Researcher: The target is a gliding motility protein from Desulfobacterales, possibly a single domain of it: MAPEYDDVTFTEYTLGPEQLERIEDILSVDLVRSGVHSVLLIDMAGNIIAKGDNGQCEHDVYSLAALASANFAAVDTMAKIVGEDEFSLLFHKGETESIHFSKVQSEFLLISIFGKEVSLGLLRLKVAEAIEKIKDVWKQ

The starting design is a 90-residue minibinder: GPIKLTKKQQKRIKRKLRKYLRKQLKKFRKAKAAGDKKKIKWLANMTRIALNRNRDKLYNFAKVTNLFIEYLANGGKLDPKDKKKVFDFL

Folding the sequences together gives this model.
Amino acid sequence: MAPEYDDVTFTEYTLGPEQLERIEDILSVDLVRSGVHSVLLIDMAGNIIAKGDNGQCEHDVYSLAALASANFAAVDTMAKIVGEDEFSLLFHKGETESIHFSKVQSEFLLISIFGKEVSLGLLRLKVAEAIEKIKDVWKQ
Amino acid sequence: GPIKLTKKQQKRIKRKLRKYLRKQLKKFRKAKAAGDKKKIKWLANMTRIALNRNRDKLYNFAKVTNLFIEYLANGGKLDPKDKKKVFDFL
Repeated sequence: MAPEYDDVTFTEYTLGPEQLERIEDILSVDLVRSGVHSVLLIDMAGNIIAKGDNGQCEHDVYSLAALASANFAAVDTMAKIVGEDEFSLLFHKGETESIHFSKVQSEFLLISIFGKEVSLGLLRLKVAEAIEKIKDVWKQ
Repeated sequence: GPIKLTKKQQKRIKRKLRKYLRKQLKKFRKAKAAGDKKKIKWLANMTRIALNRNRDKLYNFAKVTNLFIEYLANGGKLDPKDKKKVFDFL
């Protein structure tokens, strides 16, 4: 039986305050201290789950999170149109700042904003390591 | 676009929303009484996420849900007129 169209479910993530703090520590220590200017862990609806920055960023993170989720959905659709399940690299290069996207456990996105001082290769490595640590927090 | 909901559907959603908000208010009061600022921040965040995930069905309640989120995030502080709107809804 399909769910009722008019039903609402107020589901909270199974993520306690201590797990959130550990995730925020991972974002800060592994990414921000590695040179990332700003990092957001968001869900596919554009909600910010956790964030970190270098204290010198004035980004509108709420607008960015909403746009990032919409951008990912559009790019995911484009991938399927060209016969791909997904693109392996989602990255927007700016003149001074760039934005990288990674999926976490199919339901979340990790958005990293970084400058010229961090190479994309190093960023991708650090993001992959951070994602594995975040997954470990969720298993507890 | 917004889902067109019948009067009966809106009443059922309102009932479920009020029940959820009352549950979150109870958790907030307990955390505030304990002086647990981390728990209050957590609760406000989780409540905002849960409400936003249902926003397509909550469009008739957007004002009161936004005020409720603000109430939690500000540690129980709202302009008196806005606070009245929230508590009249509950």

Where is the site?

Modeller: It spans the target's loop residues Y5 to Y13, L15, G16, A45, N47 and I48, strand residues D43 and I49, and helical residues P17, E18, L20, E21 and E24. All structures and binding effects here are computed, not measured.

Researcher: What does K57R do, in the binder's second helix?

Modeller: The starting design has no reliable placement on the target, so K57 has no assignable contacts. Predicted binding is essentially unchanged. Arginine keeps the positive charge, the placement stays uncertain, and the start remains the running best.

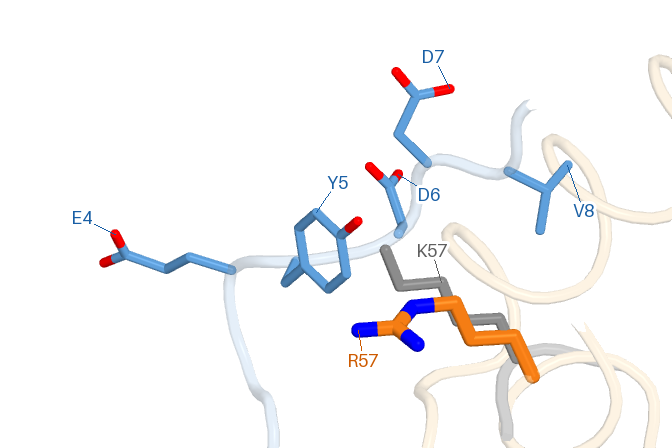
K57R near target Y5, D6, D7 and V8, with the old side chain gray, the new one orange and the target's residues blue. Here and below, any dashes link polar atoms that lie close in one sampled model; the discussion ignores those that don't recur across predictions.

Researcher: And R53G, in the same helix?

Modeller: The partners of R53 are likewise unknown at this stage. The substitution is computed to be unfavorable. The complex remains unresolved, but glycine removes a charged side chain and tends to destabilize helices, and either could matter.

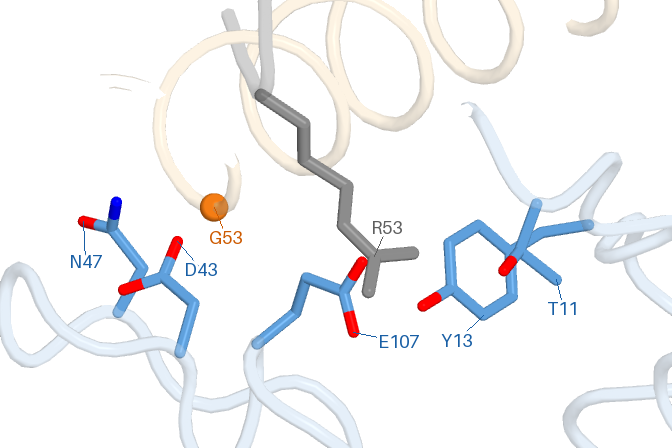
R53G near target T11, Y13, D43 and N47.

Researcher: What about L58I?

Modeller: L58, also in the second helix, has no dependable contacts to report. Isoleucine is predicted to be tolerated, without a gain. Reshaping this hydrophobic side chain leaves the docking undefined, and we keep the start.

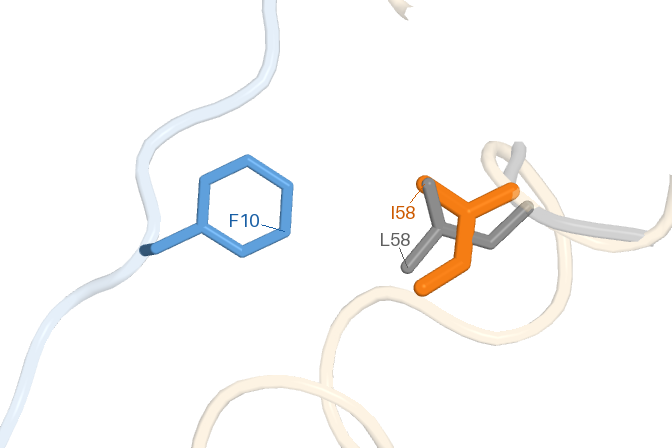
L58I beside target F10.

Researcher: How does L17I+K63D fare?

Modeller: These sit in the binder's first and third helices, neither with known partners. The design is about level with the start by the score. Even with a charge reversal, no convincing arrangement emerges, so neither substitution is kept.

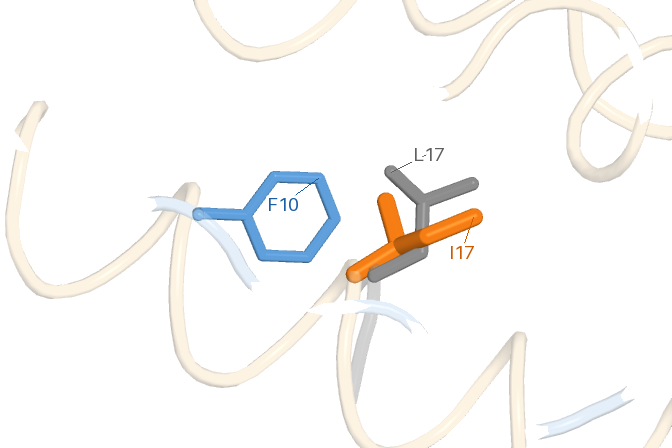
L17I beside target F10.

Researcher: What happens with K38R?

Modeller: K38 is in the second helix, again without assignable contacts. This substitution is predicted to strengthen binding, giving a new running best. The binder now has a defined position, with R38 lying against target P17, E18 and E21 and forming a salt bridge to E21. Arginine's broad guanidinium group probably engages this acidic helix better than lysine's amine.

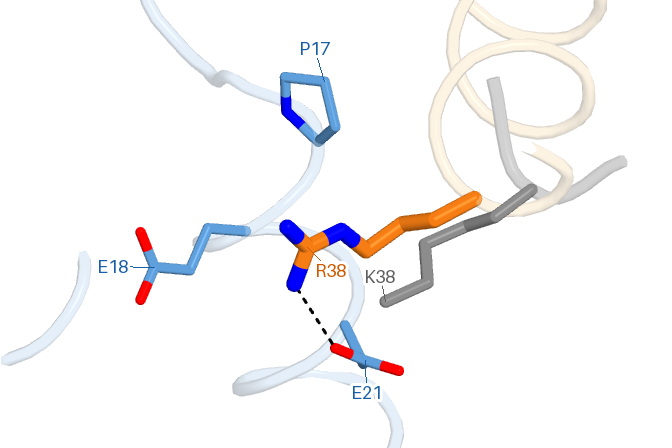
K38R with target P17, E18 and E21.

Researcher: What does R48Y+I49V do on that background?

Modeller: Both are in the second helix, where R48 only grazes target Y62 and the binder's I49 rests on target Y13 and N47. The design is inferior by the score and is dropped. Y48 just brushes target N47 and Y62, V49 contacts target Y13, N47 and I49, and binder K27 gains a salt bridge to target E12. These contacts don't explain the decline, and neither substitution can be singled out.

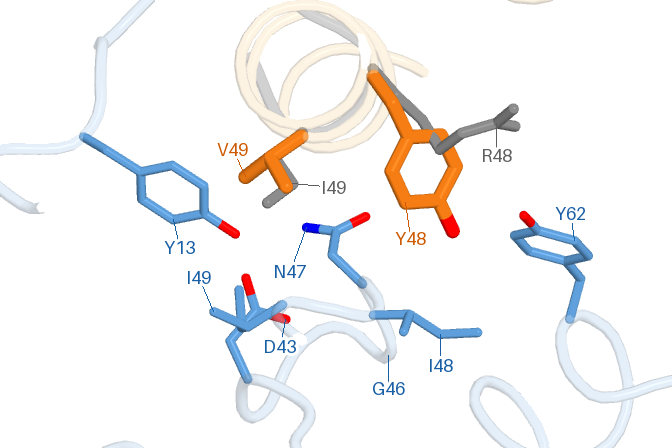
R48Y+I49V among target Y13, N47, I48, I49 and Y62.

Researcher: And L5Q+Q24K?

Modeller: L5, in a binder loop, has only a glancing contact with target Y5, and Q24, in the first helix, has no lasting partner. The pair is computed to be favorable, and both join the running best. Q5 makes no consistent contact, K24 forms a salt bridge with target E12, and binder K57 settles against target D7. The new charge pair is a plausible cause, though neither substitution appears alone.

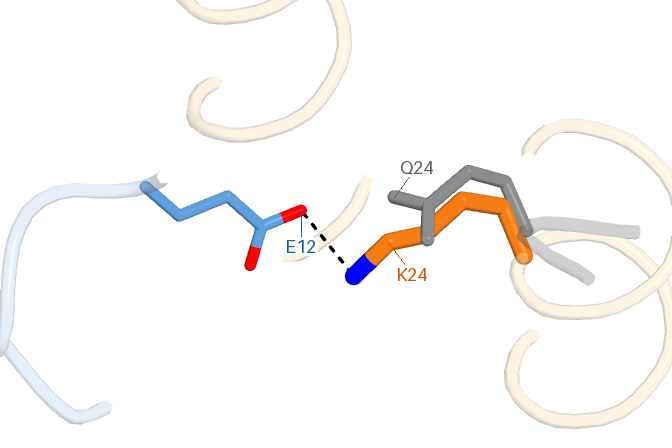
Q24K with target E12.

Researcher: What comes of N45V?

Modeller: N45, in the second helix, hydrogen-bonds to the backbone of target I49. With valine, predicted binding is stronger, and this becomes the running best. V45 nestles against target L20 and I49, while binder M46 reaches target L15 and binder R53 hydrogen-bonds to target T11. Covering two hydrophobic side chains seems worth more here than the old hydrogen bond.

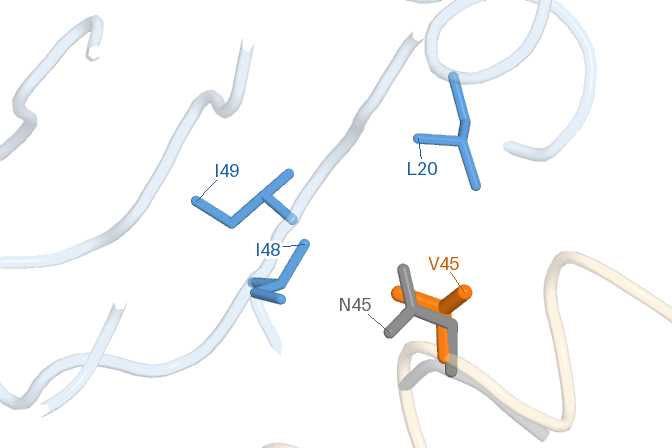
N45V with target L20, I48 and I49.

Researcher: What about I49N, one turn along?

Modeller: The binder's I49 now lies against target Y13, N47 and I49. Asparagine is predicted to be advantageous and is carried forward. It still touches Y13 and N47, and adds hydrogen bonds to Y13 and the backbone of target I48, suggesting that this spot offers polar partners isoleucine cannot use.

Other contacts shift too. Binder K39 meets target P17, M46 meets Y13, and R53 forms a salt bridge with D43. The binder loses its R12 salt bridge to target D7, its N52 hydrogen bond to N47, and an R53 hydrogen bond to T11.

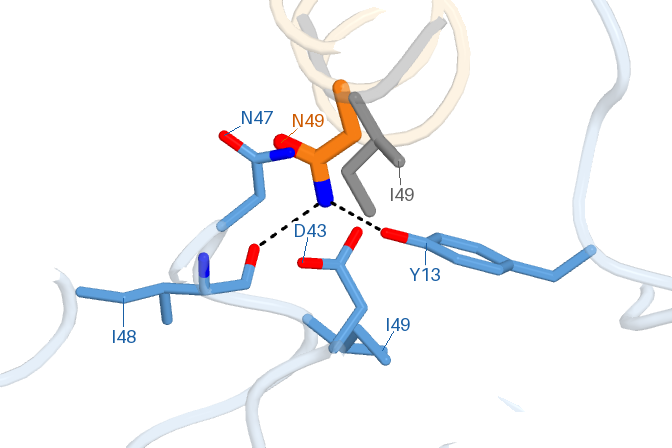
I49N among target Y13, D43, N47, I48 and I49.

Researcher: How does R53W compare with that design?

Modeller: R53 hydrogen-bonds to the backbone of target T11, both leans on and hydrogen-bonds to Y13, and pairs with D43. Tryptophan is predicted to weaken binding. It lies against target M1 and A45 instead, and binder K57 loses its hydrogen bond to the backbone of target D7. The new packing apparently cannot replace arginine's polar network.

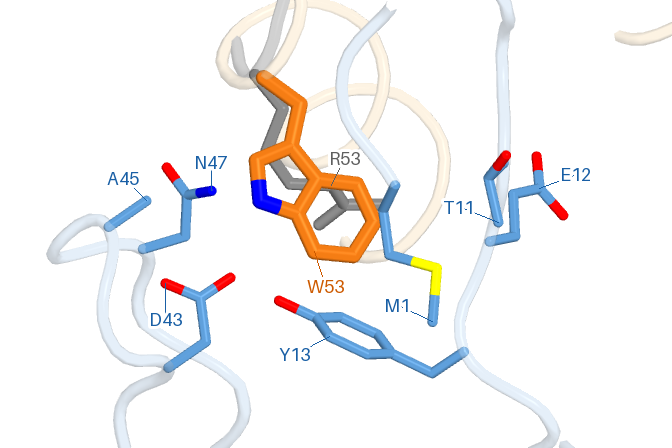
R53W with target M1, T11, Y13, D43 and A45.

Researcher: And R53Y?

Modeller: It replaces the same arginine, with its links to target T11, Y13 and D43. The design is far inferior to the running best by the score. Y53 touches only target A45. Glycine, tryptophan and tyrosine all lack arginine's charge and its flexible reach for hydrogen bonds, which may be their shared problem. R53 stays.

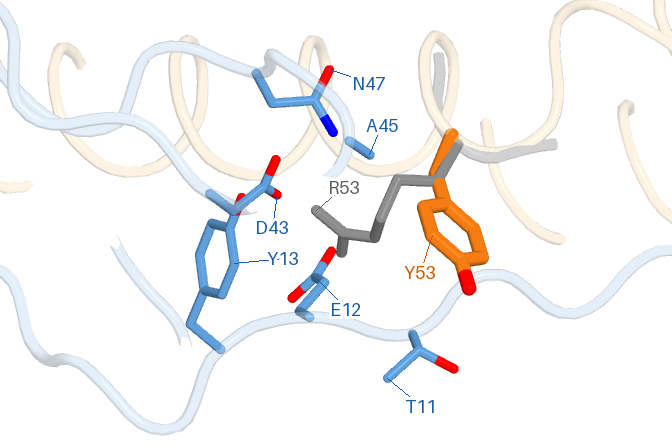
R53Y with target T11, Y13, D43 and A45.

Researcher: What does Q10E do in the first helix?

Modeller: Q10 has no persistent contact with the target. The substitution is computed to be roughly neutral and is not kept. E10 finds no partner either, which probably explains the indifference, although binder R12 regains its salt bridge to target D7.

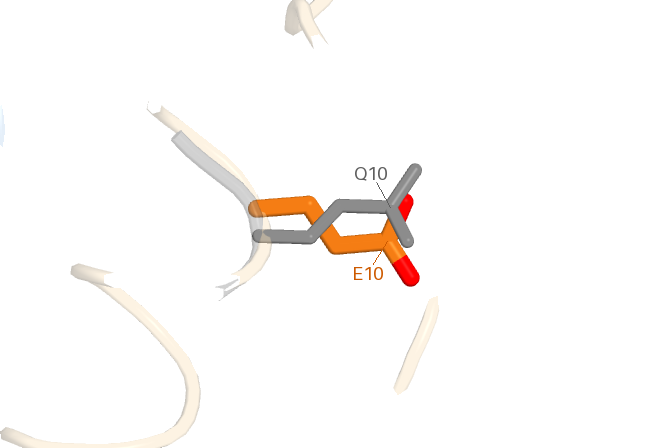
Q10E, with no target residue close enough to draw.

Researcher: What about R48Q?

Modeller: In the running best, R48 hydrogen-bonds to the backbone of target I48. Glutamine is predicted to be severely damaging. Q48 holds no stable contact, binder K39 leaves target P17, and binder N49 loses its hydrogen bond to target Y13. Arginine's length may let it reach the backbone and steady its neighbors. The earlier design with tyrosine here fits that idea but cannot establish it.

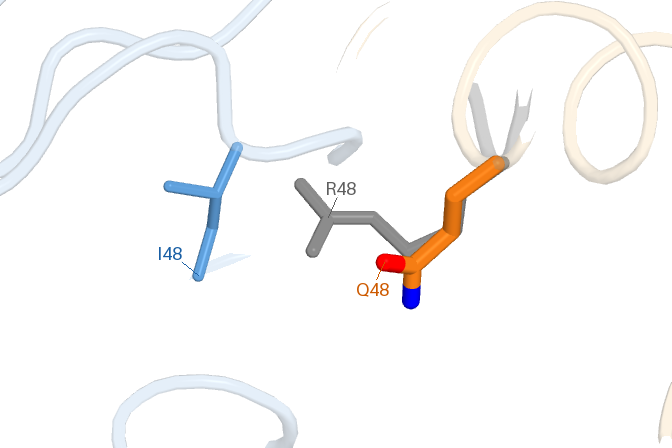
R48Q beside target I48.

Researcher: How does K24R fare?

Modeller: K24 forms the salt bridge with target E12. With arginine, predicted binding is much weaker. The bridge survives and binder L58 gains contact with target V8, but V45 parts from target I49, M46 parts from E12, and N49 loses its hydrogen bond to Y13. The bulkier tip may shift how the second helix sits, so charge alone seems insufficient.

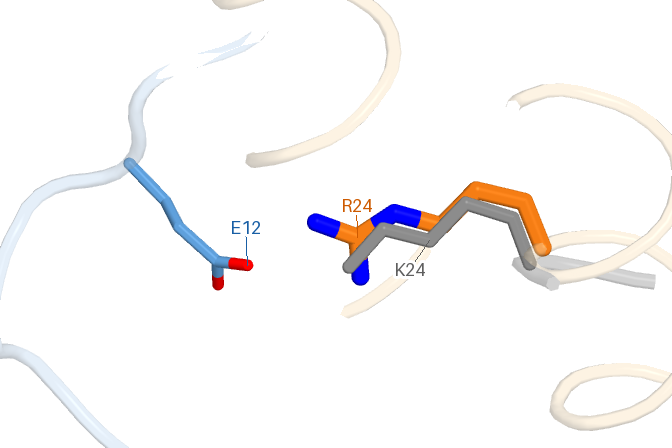
K24R with target E12.

Researcher: And K39R?

Modeller: K39, in the second helix, rests on target P17. Arginine is predicted to be tolerated, with little change, and the running best stands. R39 makes the same contact, presumably because either side chain can lay its hydrocarbon stem against proline.

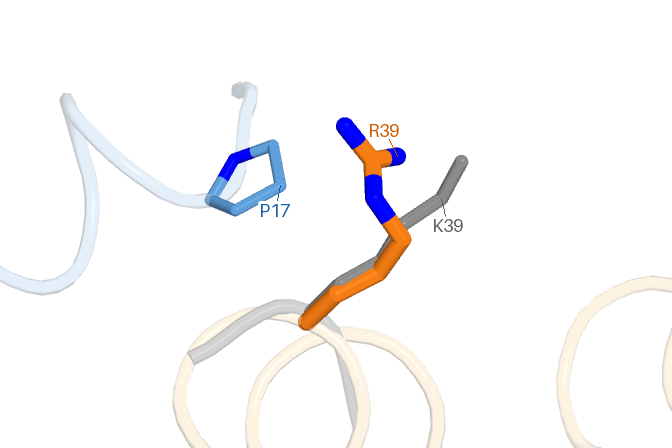
K39R beside target P17.

Researcher: What happens with M46F?

Modeller: M46, in the same helix, fits against target E12 and Y13. Phenylalanine is computed to be highly unfavorable and is rejected. The binder can no longer be placed reliably, so there are no new contacts to interpret. A rigid ring may not fit where flexible methionine does.

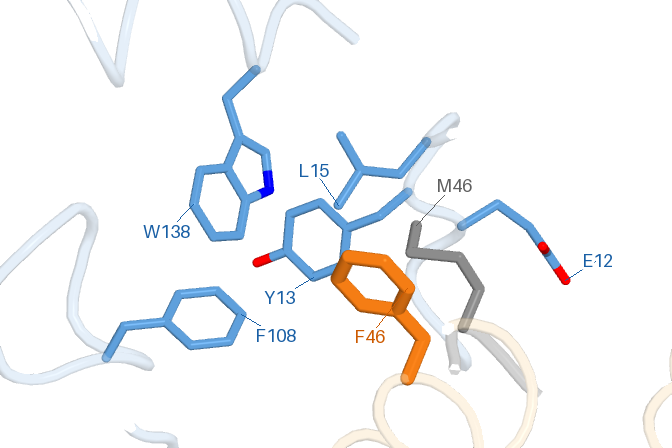
M46F near target E12, Y13 and L15.

Researcher: And Y20G, in the first helix?

Modeller: Y20 covers target F10 and E12 and hydrogen-bonds to E12. Glycine is predicted to weaken binding greatly, and the docking becomes uncertain. Losing both the ring and the hydroxyl is the likely cause, perhaps along with a less stable helix.

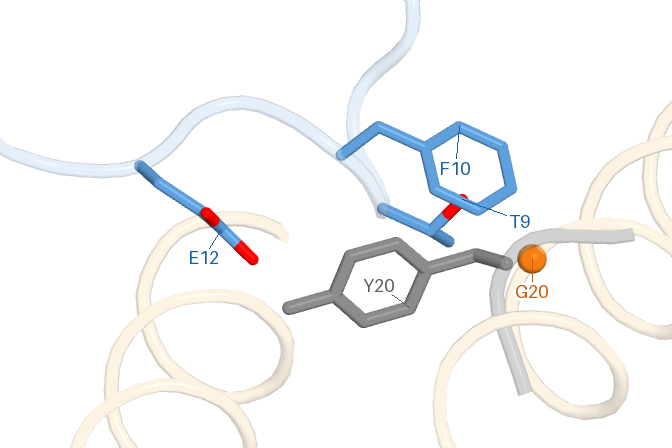
Y20G near target T9, F10 and E12.

Researcher: Which design comes out best overall?

Modeller: The one carrying L5Q+Q24K+K38R+N45V+I49N. It is far superior to the start by the score, and its interface is confidently predicted.

Its sequence is: GPIKQTKKQQKRIKRKLRKYLRKKLKKFRKAKAAGDKRKIKWLAVMTRNALNRNRDKLYNFAKVTNLFIEYLANGGKLDPKDKKKVFDFL

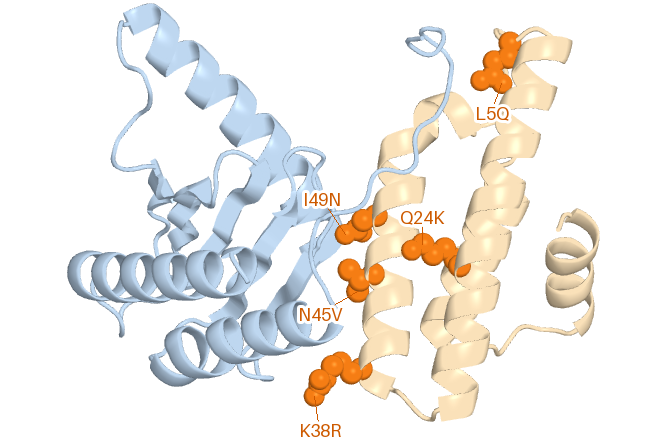
The final complex, with the target pale blue, the binder pale orange and side chains that differ from the start as orange spheres.

Researcher: So what does this target want from a binder?

Modeller: The predictions favor two helices that combine positive charges with close packing. Binder R38 pairs with target E18 and E21, K41 with E24, K24 with E12, R53 with D43, and K16 with D7. Binder L17, Y20, A50, L51 and L58 surround target F10, while W42 covers L15 through P17 and L20. Several of these positions are never varied, so their support is only structural.

Among those that are varied, the predictions favor arginine at binder positions 38, 48 and 53, lysine at 24, tyrosine at 20, a small hydrophobe at 45, flexible methionine at 46, and a hydrogen-bonding asparagine at 49. Positions 10 and 39 look more forgiving. They argue against glycine at 20 or 53, the aromatic replacements at 46 and 53, and glutamine at 48. They also warn against treating lysine and arginine as interchangeable: the same swap is computed to be favorable at 38, neutral at 39 and strongly unfavorable at 24.